Student: A tryptophan on one helix of the target, an EthD domain-containing protein from Streptomyces, stands out at this site. How does the 63-residue minibinder meet it?

Target: MSEGDLVGESLYVRFQGTRRSPRGHFPGIFALANGLAREGRLSAEQYRFWRAGNDWYDAHYTNPSHVDPTVYDRDLNPGAVAWFKTSAVRLIERVDGYLELLAAHDVDCERVESTDPGKIIYEDDEQVVVVPWQSDSPRGMVRQPNGPEETPPA

Starting binder: EEEEEEEDWEDEYESFAYNRLLIAILDSVAASGEGTREGRARRTRRRLRRAMRRLRRLRRRRR

Co-folded model of the target and the binder:
């Protein structure tokens, strides 16, 4: 393995649920934890952890909307989601507590890695926000096959 | 007081702003003294949804 193979290639990490939202994407770990809080499901100790953790991220994690107010505009950037850069070790390591919180409520969350998670519309030293590649084509993903189709066997 | 039946997609698009708004709304709902957890959750969802719509409109208008 040459020393230059991985140089300059960014690897991105996202922690997300295993069930699609109604909009067809997998919600991120912070959204899952916020959902528990929104629904009043956190114990007092869990709420304290969640709130302190969110405050920490707010202090150490740039809000992309503060830099570019259009980044999450759903007409301009549909389905925009954030991925950590793997170099953002301090941000990534703090995810463990959120994983434990979700596990305590039987909410599945997995680590996903990609070198090409989508069209990058925002980037800083620790993250990117991407519009996901619509793996099925942005405008033609729901194309019905127009080929001659045999009547299916009943 | 009709609410738009938009999907709950704040979890993906504006999680940072959502976190700050969610915390503020939770504090406000708790301070109001509403008695049931389910009632508080329902009010929180409604206020959050409204706030997120407003925030998105304001960000479009600014630029």

Tutor: That is the target's W50, and L22, I23 and L26 of the binder's first helix rest against it. A loop precedes that helix, and a second helix follows. Every structure and outcome here is a model's prediction, plausible but unmeasured. Each mutant is built on and compared with the reference, the best design so far.

Student: Does F16H+I23H make the binder weaker?

Tutor: No, it is predicted to bind more strongly, and becomes the reference. In the first helix, H23 keeps isoleucine's packing on the target's W50 and R51 and adds hydrogen bonds to R51 and N54. H16 still touches the target's D58 and N63 but leaves Y57 and Y61. Histidine's mix of flat ring and polar nitrogens may suit this partly polar surface, though neither substitution is isolated.

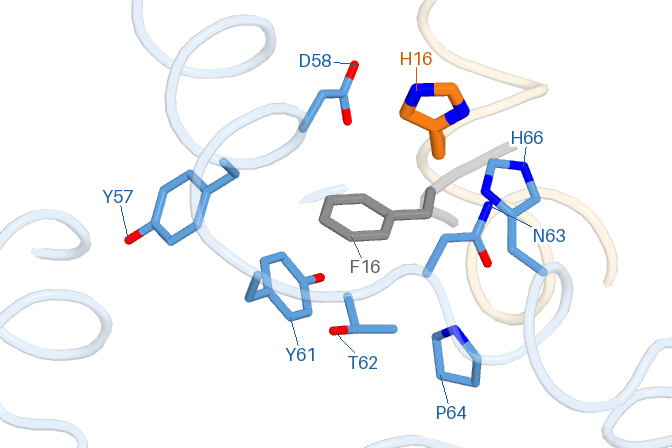
F16H near the target's Y57, D58, Y61 and N63, with the old side chain gray, the new one orange and target residues blue. Dashes in these pictures mark polar contacts in a single prediction; the description keeps to bonds found in a majority of the models.

Student: I can only afford mutants that improve binding. Does W9H+N19E qualify?

Tutor: It doesn't; predicted binding falls sharply, and the model cannot place the binder reliably. W9, in the loop, has no stable contact to lose, while N19, in the first helix, hydrogen-bonds to the target's N34 and touches N54. A glutamate there might be repelled by the target's nearby D58.

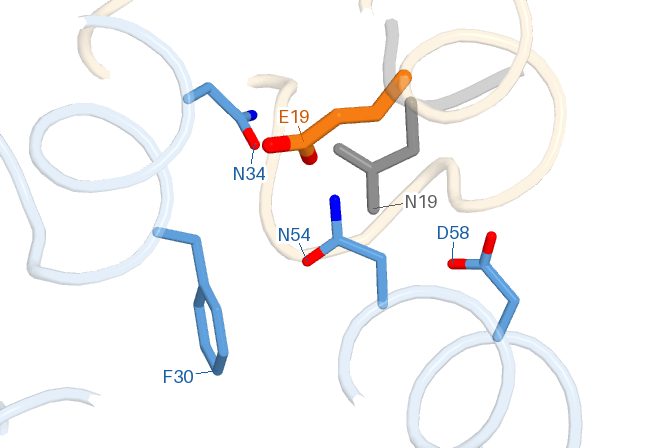
N19E laid onto the reference pose, near the target's N34, N54 and D58.

Student: Suppose L22F+R63F is introduced. What happens to binding?

Tutor: It would probably weaken. F22 meets the same target residues as leucine, N34, R38 and W50, but the binder shifts and its H23 loses the hydrogen bond to R51. At the binder's tail, F63 trades a salt bridge with the target's D73 for contact with P69. Either the added bulk or the lost charge could be responsible.

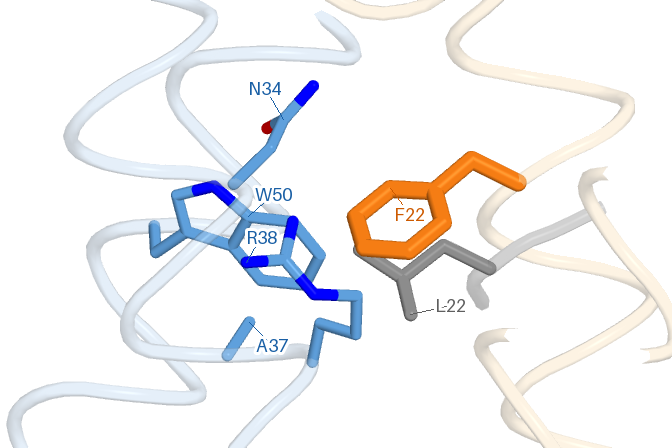
L22F among the target's N34, A37, R38 and W50.

Student: Does S15D+N19M make it a better binder?

Tutor: Yes, by prediction, and it becomes the reference. In the loop, S15 only grazes the target's Y61, whereas D15 hydrogen-bonds to S65 and lies against Y72. M19 gives up the hydrogen bond to the target's N34 and stretches along N54 and D58, plausibly a good place for a flexible, uncharged chain. The binder's E14 also gains a salt bridge with the target's R14, and H16 a hydrogen bond to D58.

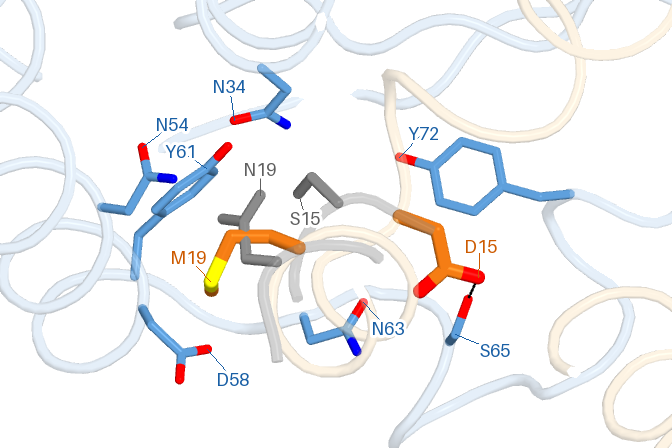
S15D and N19M with the target's N34, N54, D58, S65 and Y72.

Student: I'm worried W9F+H16F might wreck binding. Should I be?

Tutor: No, predicted binding hardly moves, and the reference stays. W9 now touches the target's G35 and R38, and F9 retains R38. F16 loses the hydrogen bond to the target's D58 but packs against F30, Y57 and N63, so aromatic contact may compensate.

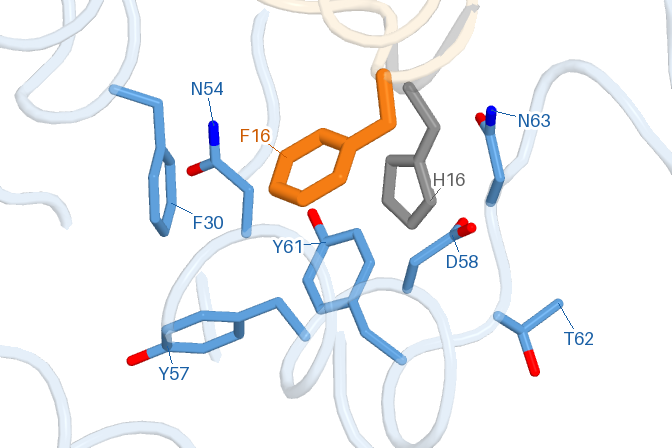
H16F beside the target's F30, Y57, D58 and N63.

Student: Does W9L+E10L weaken binding?

Tutor: No, it is predicted to be about the same, so neither is kept. L9 loses tryptophan's contacts with the target's G35 and R38, and L10 loses glutamate's hydrogen bond to S21, while the binder's D11 picks up the target's R23. This stretch of loop apparently contributes little.

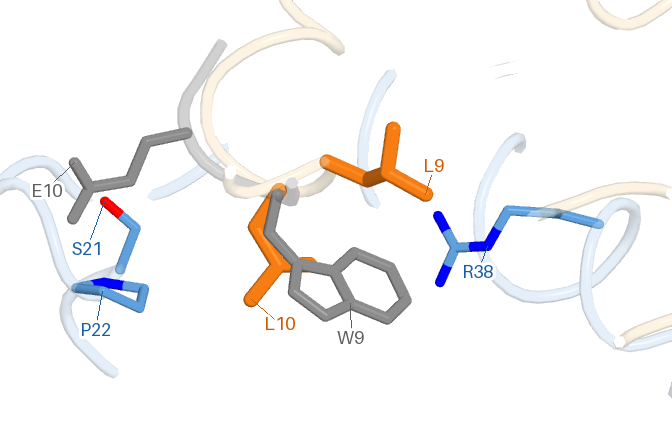
W9L and E10L near the target's S21, P22 and R38, with the old binder laid onto the new pose.

Student: Does D15H+H16S earn a place in my budget?

Tutor: No, computed binding goes down. H15 abandons the target's S65 and Y72 for F30. S16 only brushes the target's D58 and N63, without histidine's hydrogen bond or its packing on Y61. Serine is probably too small to stand in for a ring, though the loss at 15 may matter as much.

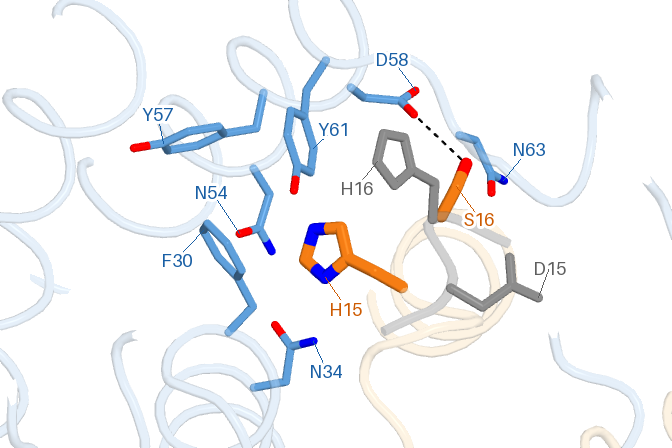
D15H and H16S near the target's F30, D58, Y61 and N63.

Student: What would R59Y+R62Q do?

Tutor: Probably very little to binding, so the reference holds. Both sit late in the second helix. Y59 keeps arginine's packing on the target's P69 and adds S65, while Q62 just reaches P69, where R62 has no lasting contact. Neither positive charge seems essential.

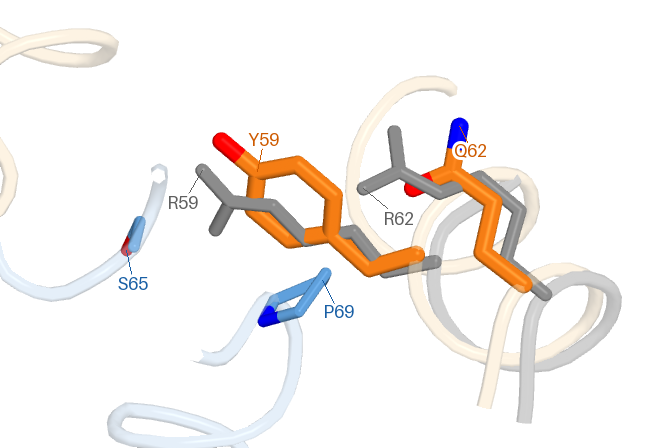
R59Y and R62Q by the target's S65 and P69.

Student: Is Y13F+L26A a better binder?

Tutor: No, the prediction is for a far worse one. In the loop, F13 keeps tyrosine's contact with the target's A31 and adds G35 and R38. A26 still touches the target's Y47 but no longer reaches W50. Losing nonpolar cover on that tryptophan is the likelier cause, and new hydrogen bonds from the binder's D27 to Y47 do not rescue the mutant.

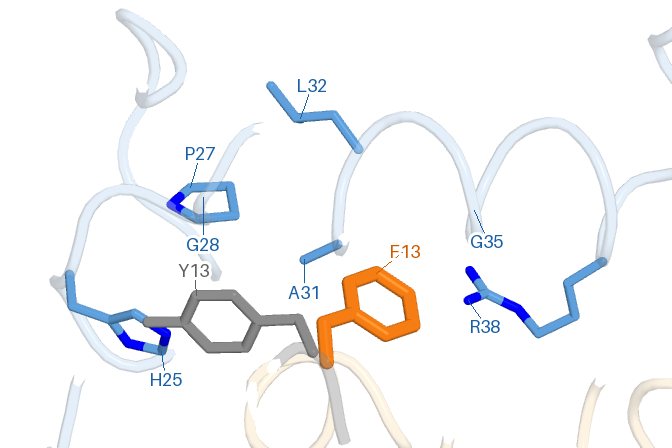
Y13F near the target's A31, G35 and R38.

Student: Should I worry about A17S+R59K?

Tutor: Yes, binding is predicted to worsen. Residue 17, in the first helix, only skims the target's N63 either way. K59 makes glancing contact with the target's S65 and P69, where arginine packs against P69. Arginine and tyrosine both offer a flat face that lysine lacks, and serine favors helices less than alanine, but these small contact changes don't settle the cause.

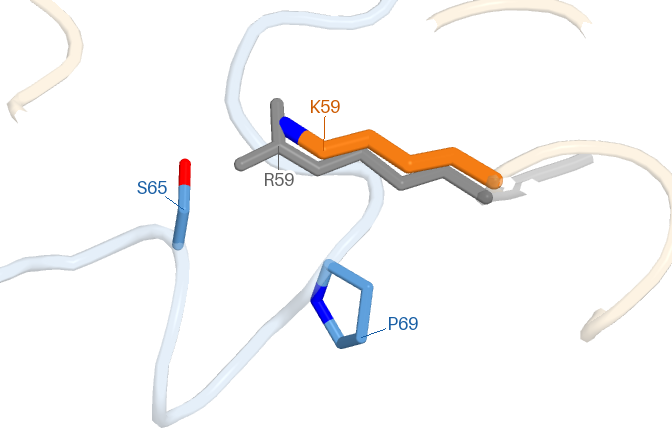
R59K next to the target's S65 and P69.

Student: Does D15Q+L22D make the binder weaker?

Tutor: Yes, much weaker by prediction, with no dependable pose. The mutant replaces the aspartate that bonds to the target's S65, and puts a charge where leucine nestles among the target's N34, R38 and W50. Burying a carboxylate is likely costly, even near an arginine, though Q15 may share the blame.

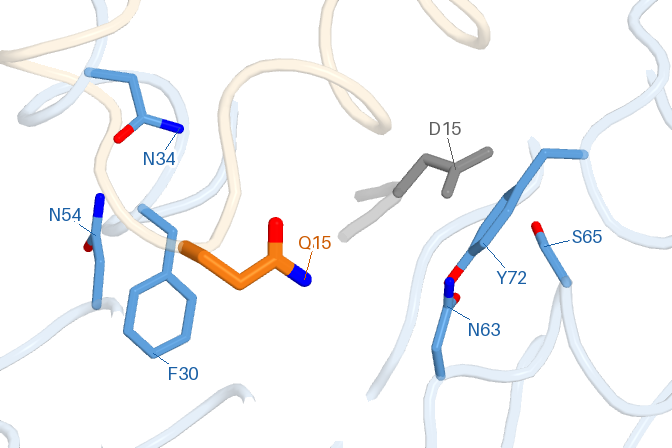
D15Q laid onto the reference pose, near the target's N63, S65 and Y72.

Student: Is A41E+L48A worth paying for?

Tutor: It isn't; predicted binding drops steeply, and no convincing complex forms. In the second helix, A41 sits against the target's E39, so glutamate would bring like charges together. L48 rests on the target's R38, and shortening it might remove that contact or loosen the binder's own fold.

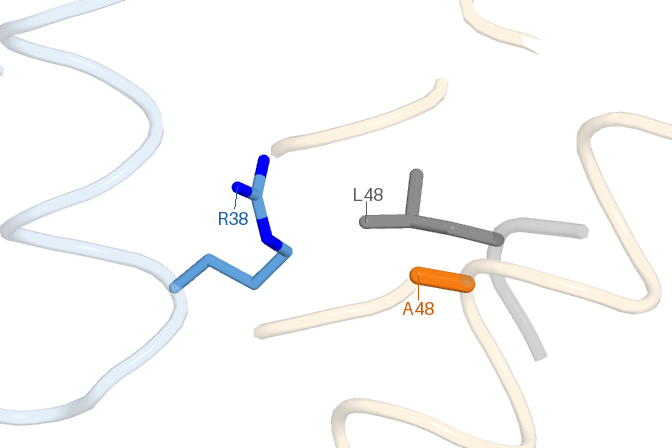
L48A laid onto the reference pose, beside the target's R38.

Student: Suppose the binder carries R20K+A41V. What then?

Tutor: Binding would likely change little, and the reference stands. In the first helix, K20 preserves arginine's salt bridge with the target's D58, and V41 touches the target's E39 as alanine does. Either positive residue seems to serve at 20, and 41 appears to accept a slightly larger neutral one.

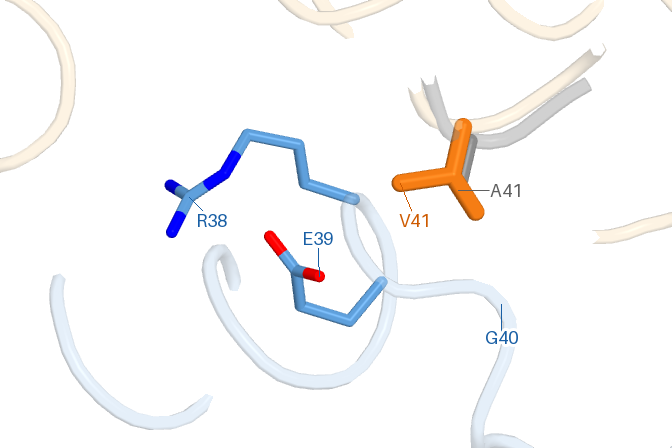
A41V against the target's R38, E39 and G40.

Student: Does E14F+M19N improve the binder?

Tutor: No, its modelled binding is worse. From the loop, E14 forms a salt bridge with the target's R14, hydrogen-bonds to A82's backbone and packs on Y72 and V81. F14 gives these up for the target's F30, Y57, D58 and Y61. N19 regains the bond to the target's N34 but loses methionine's packing. The new aromatic contacts apparently cannot cover these losses.

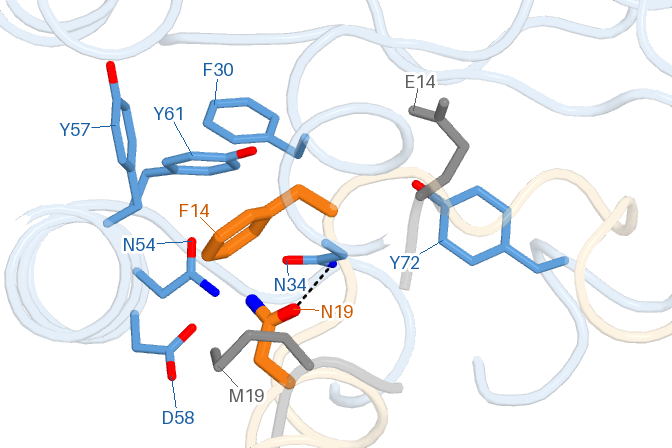
E14F and M19N with the target's F30, N34, Y57, Y61 and Y72.

Student: Could Y13R+H23D wreck binding?

Tutor: Yes, it is predicted to worsen greatly, leaving no trustworthy pose. Aspartate removes the ring that lies on the target's W50 and bonds to R51 and N54, and may be too short and too charged to replace it. Position 13, by the target's A31, gains a positive charge on an arginine-rich surface, which could also hurt.

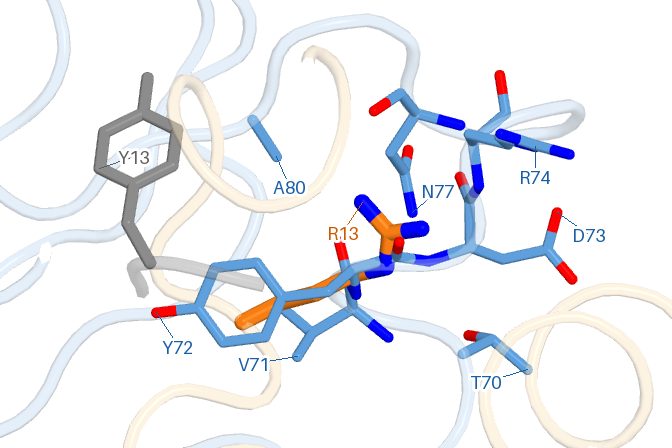
Y13R laid onto the reference pose, near the target's Y72, D73 and R74.

Student: Does D11S+Y13E weaken binding?

Tutor: No, it is expected to strengthen it, and becomes the reference. In the loop, D11 scarcely meets the target's R74, whereas S11 settles against A80 and hydrogen-bonds to its backbone. E13 keeps the contact with the target's A31, suggesting that no ring is needed there. The binder's D15 also gains a hydrogen bond to the target's N63, and D8 touches R23. The credit cannot be split between the substitutions.

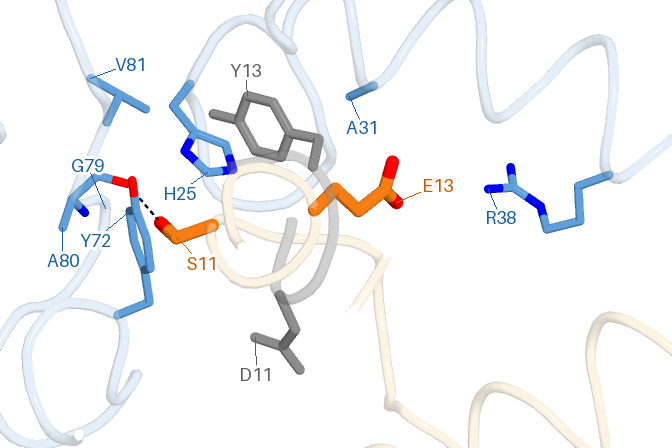
D11S and Y13E near the target's A31, R38, G79 and A80.

Student: Which design is best overall?

Tutor: That one, carrying D11S+Y13E+S15D+F16H+N19M+I23H. Its interface is confidently modelled, and its predicted binding is far better than the starting binder's.

Final binder: EEEEEEEDWESEEEDHAYMRLLHAILDSVAASGEGTREGRARRTRRRLRRAMRRLRRLRRRRR

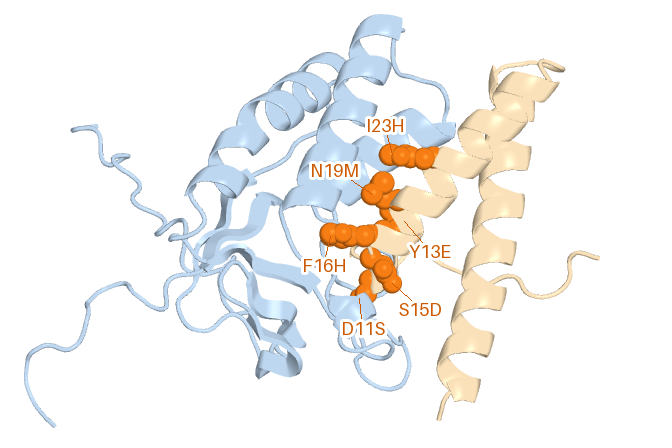
The final complex, with the target pale blue, the binder pale orange and side chains that differ from the start as orange spheres.

Student: So what does this target want from a binder?

Tutor: The predictions favor a helix covering the target's W50, with leucines at binder positions 22 and 26 and a histidine at 23 that also bonds to the target's R51 and N54. Near the target's D58, they favor a ring at 16, an uncharged methionine at 19 and a positive residue at 20.

In the loop they favor polar partners: serine at 11 for the target's A80 backbone, glutamate at 14 for its R14, and aspartate at 15 for its N63 and S65. Glutamate fits at 13, while 9 and 10 look forgiving. The second helix does well with a small neutral residue at 41, leucine at 48 and arginine or tyrosine at 59.

Because the substitutions come in pairs, each warning is an inference. The predictions argue against acids at 19, 22, 23 and 41, shrinking 16, 26 or 48, enlarging 22, and trading the loop's acids at 14 and 15 for rings.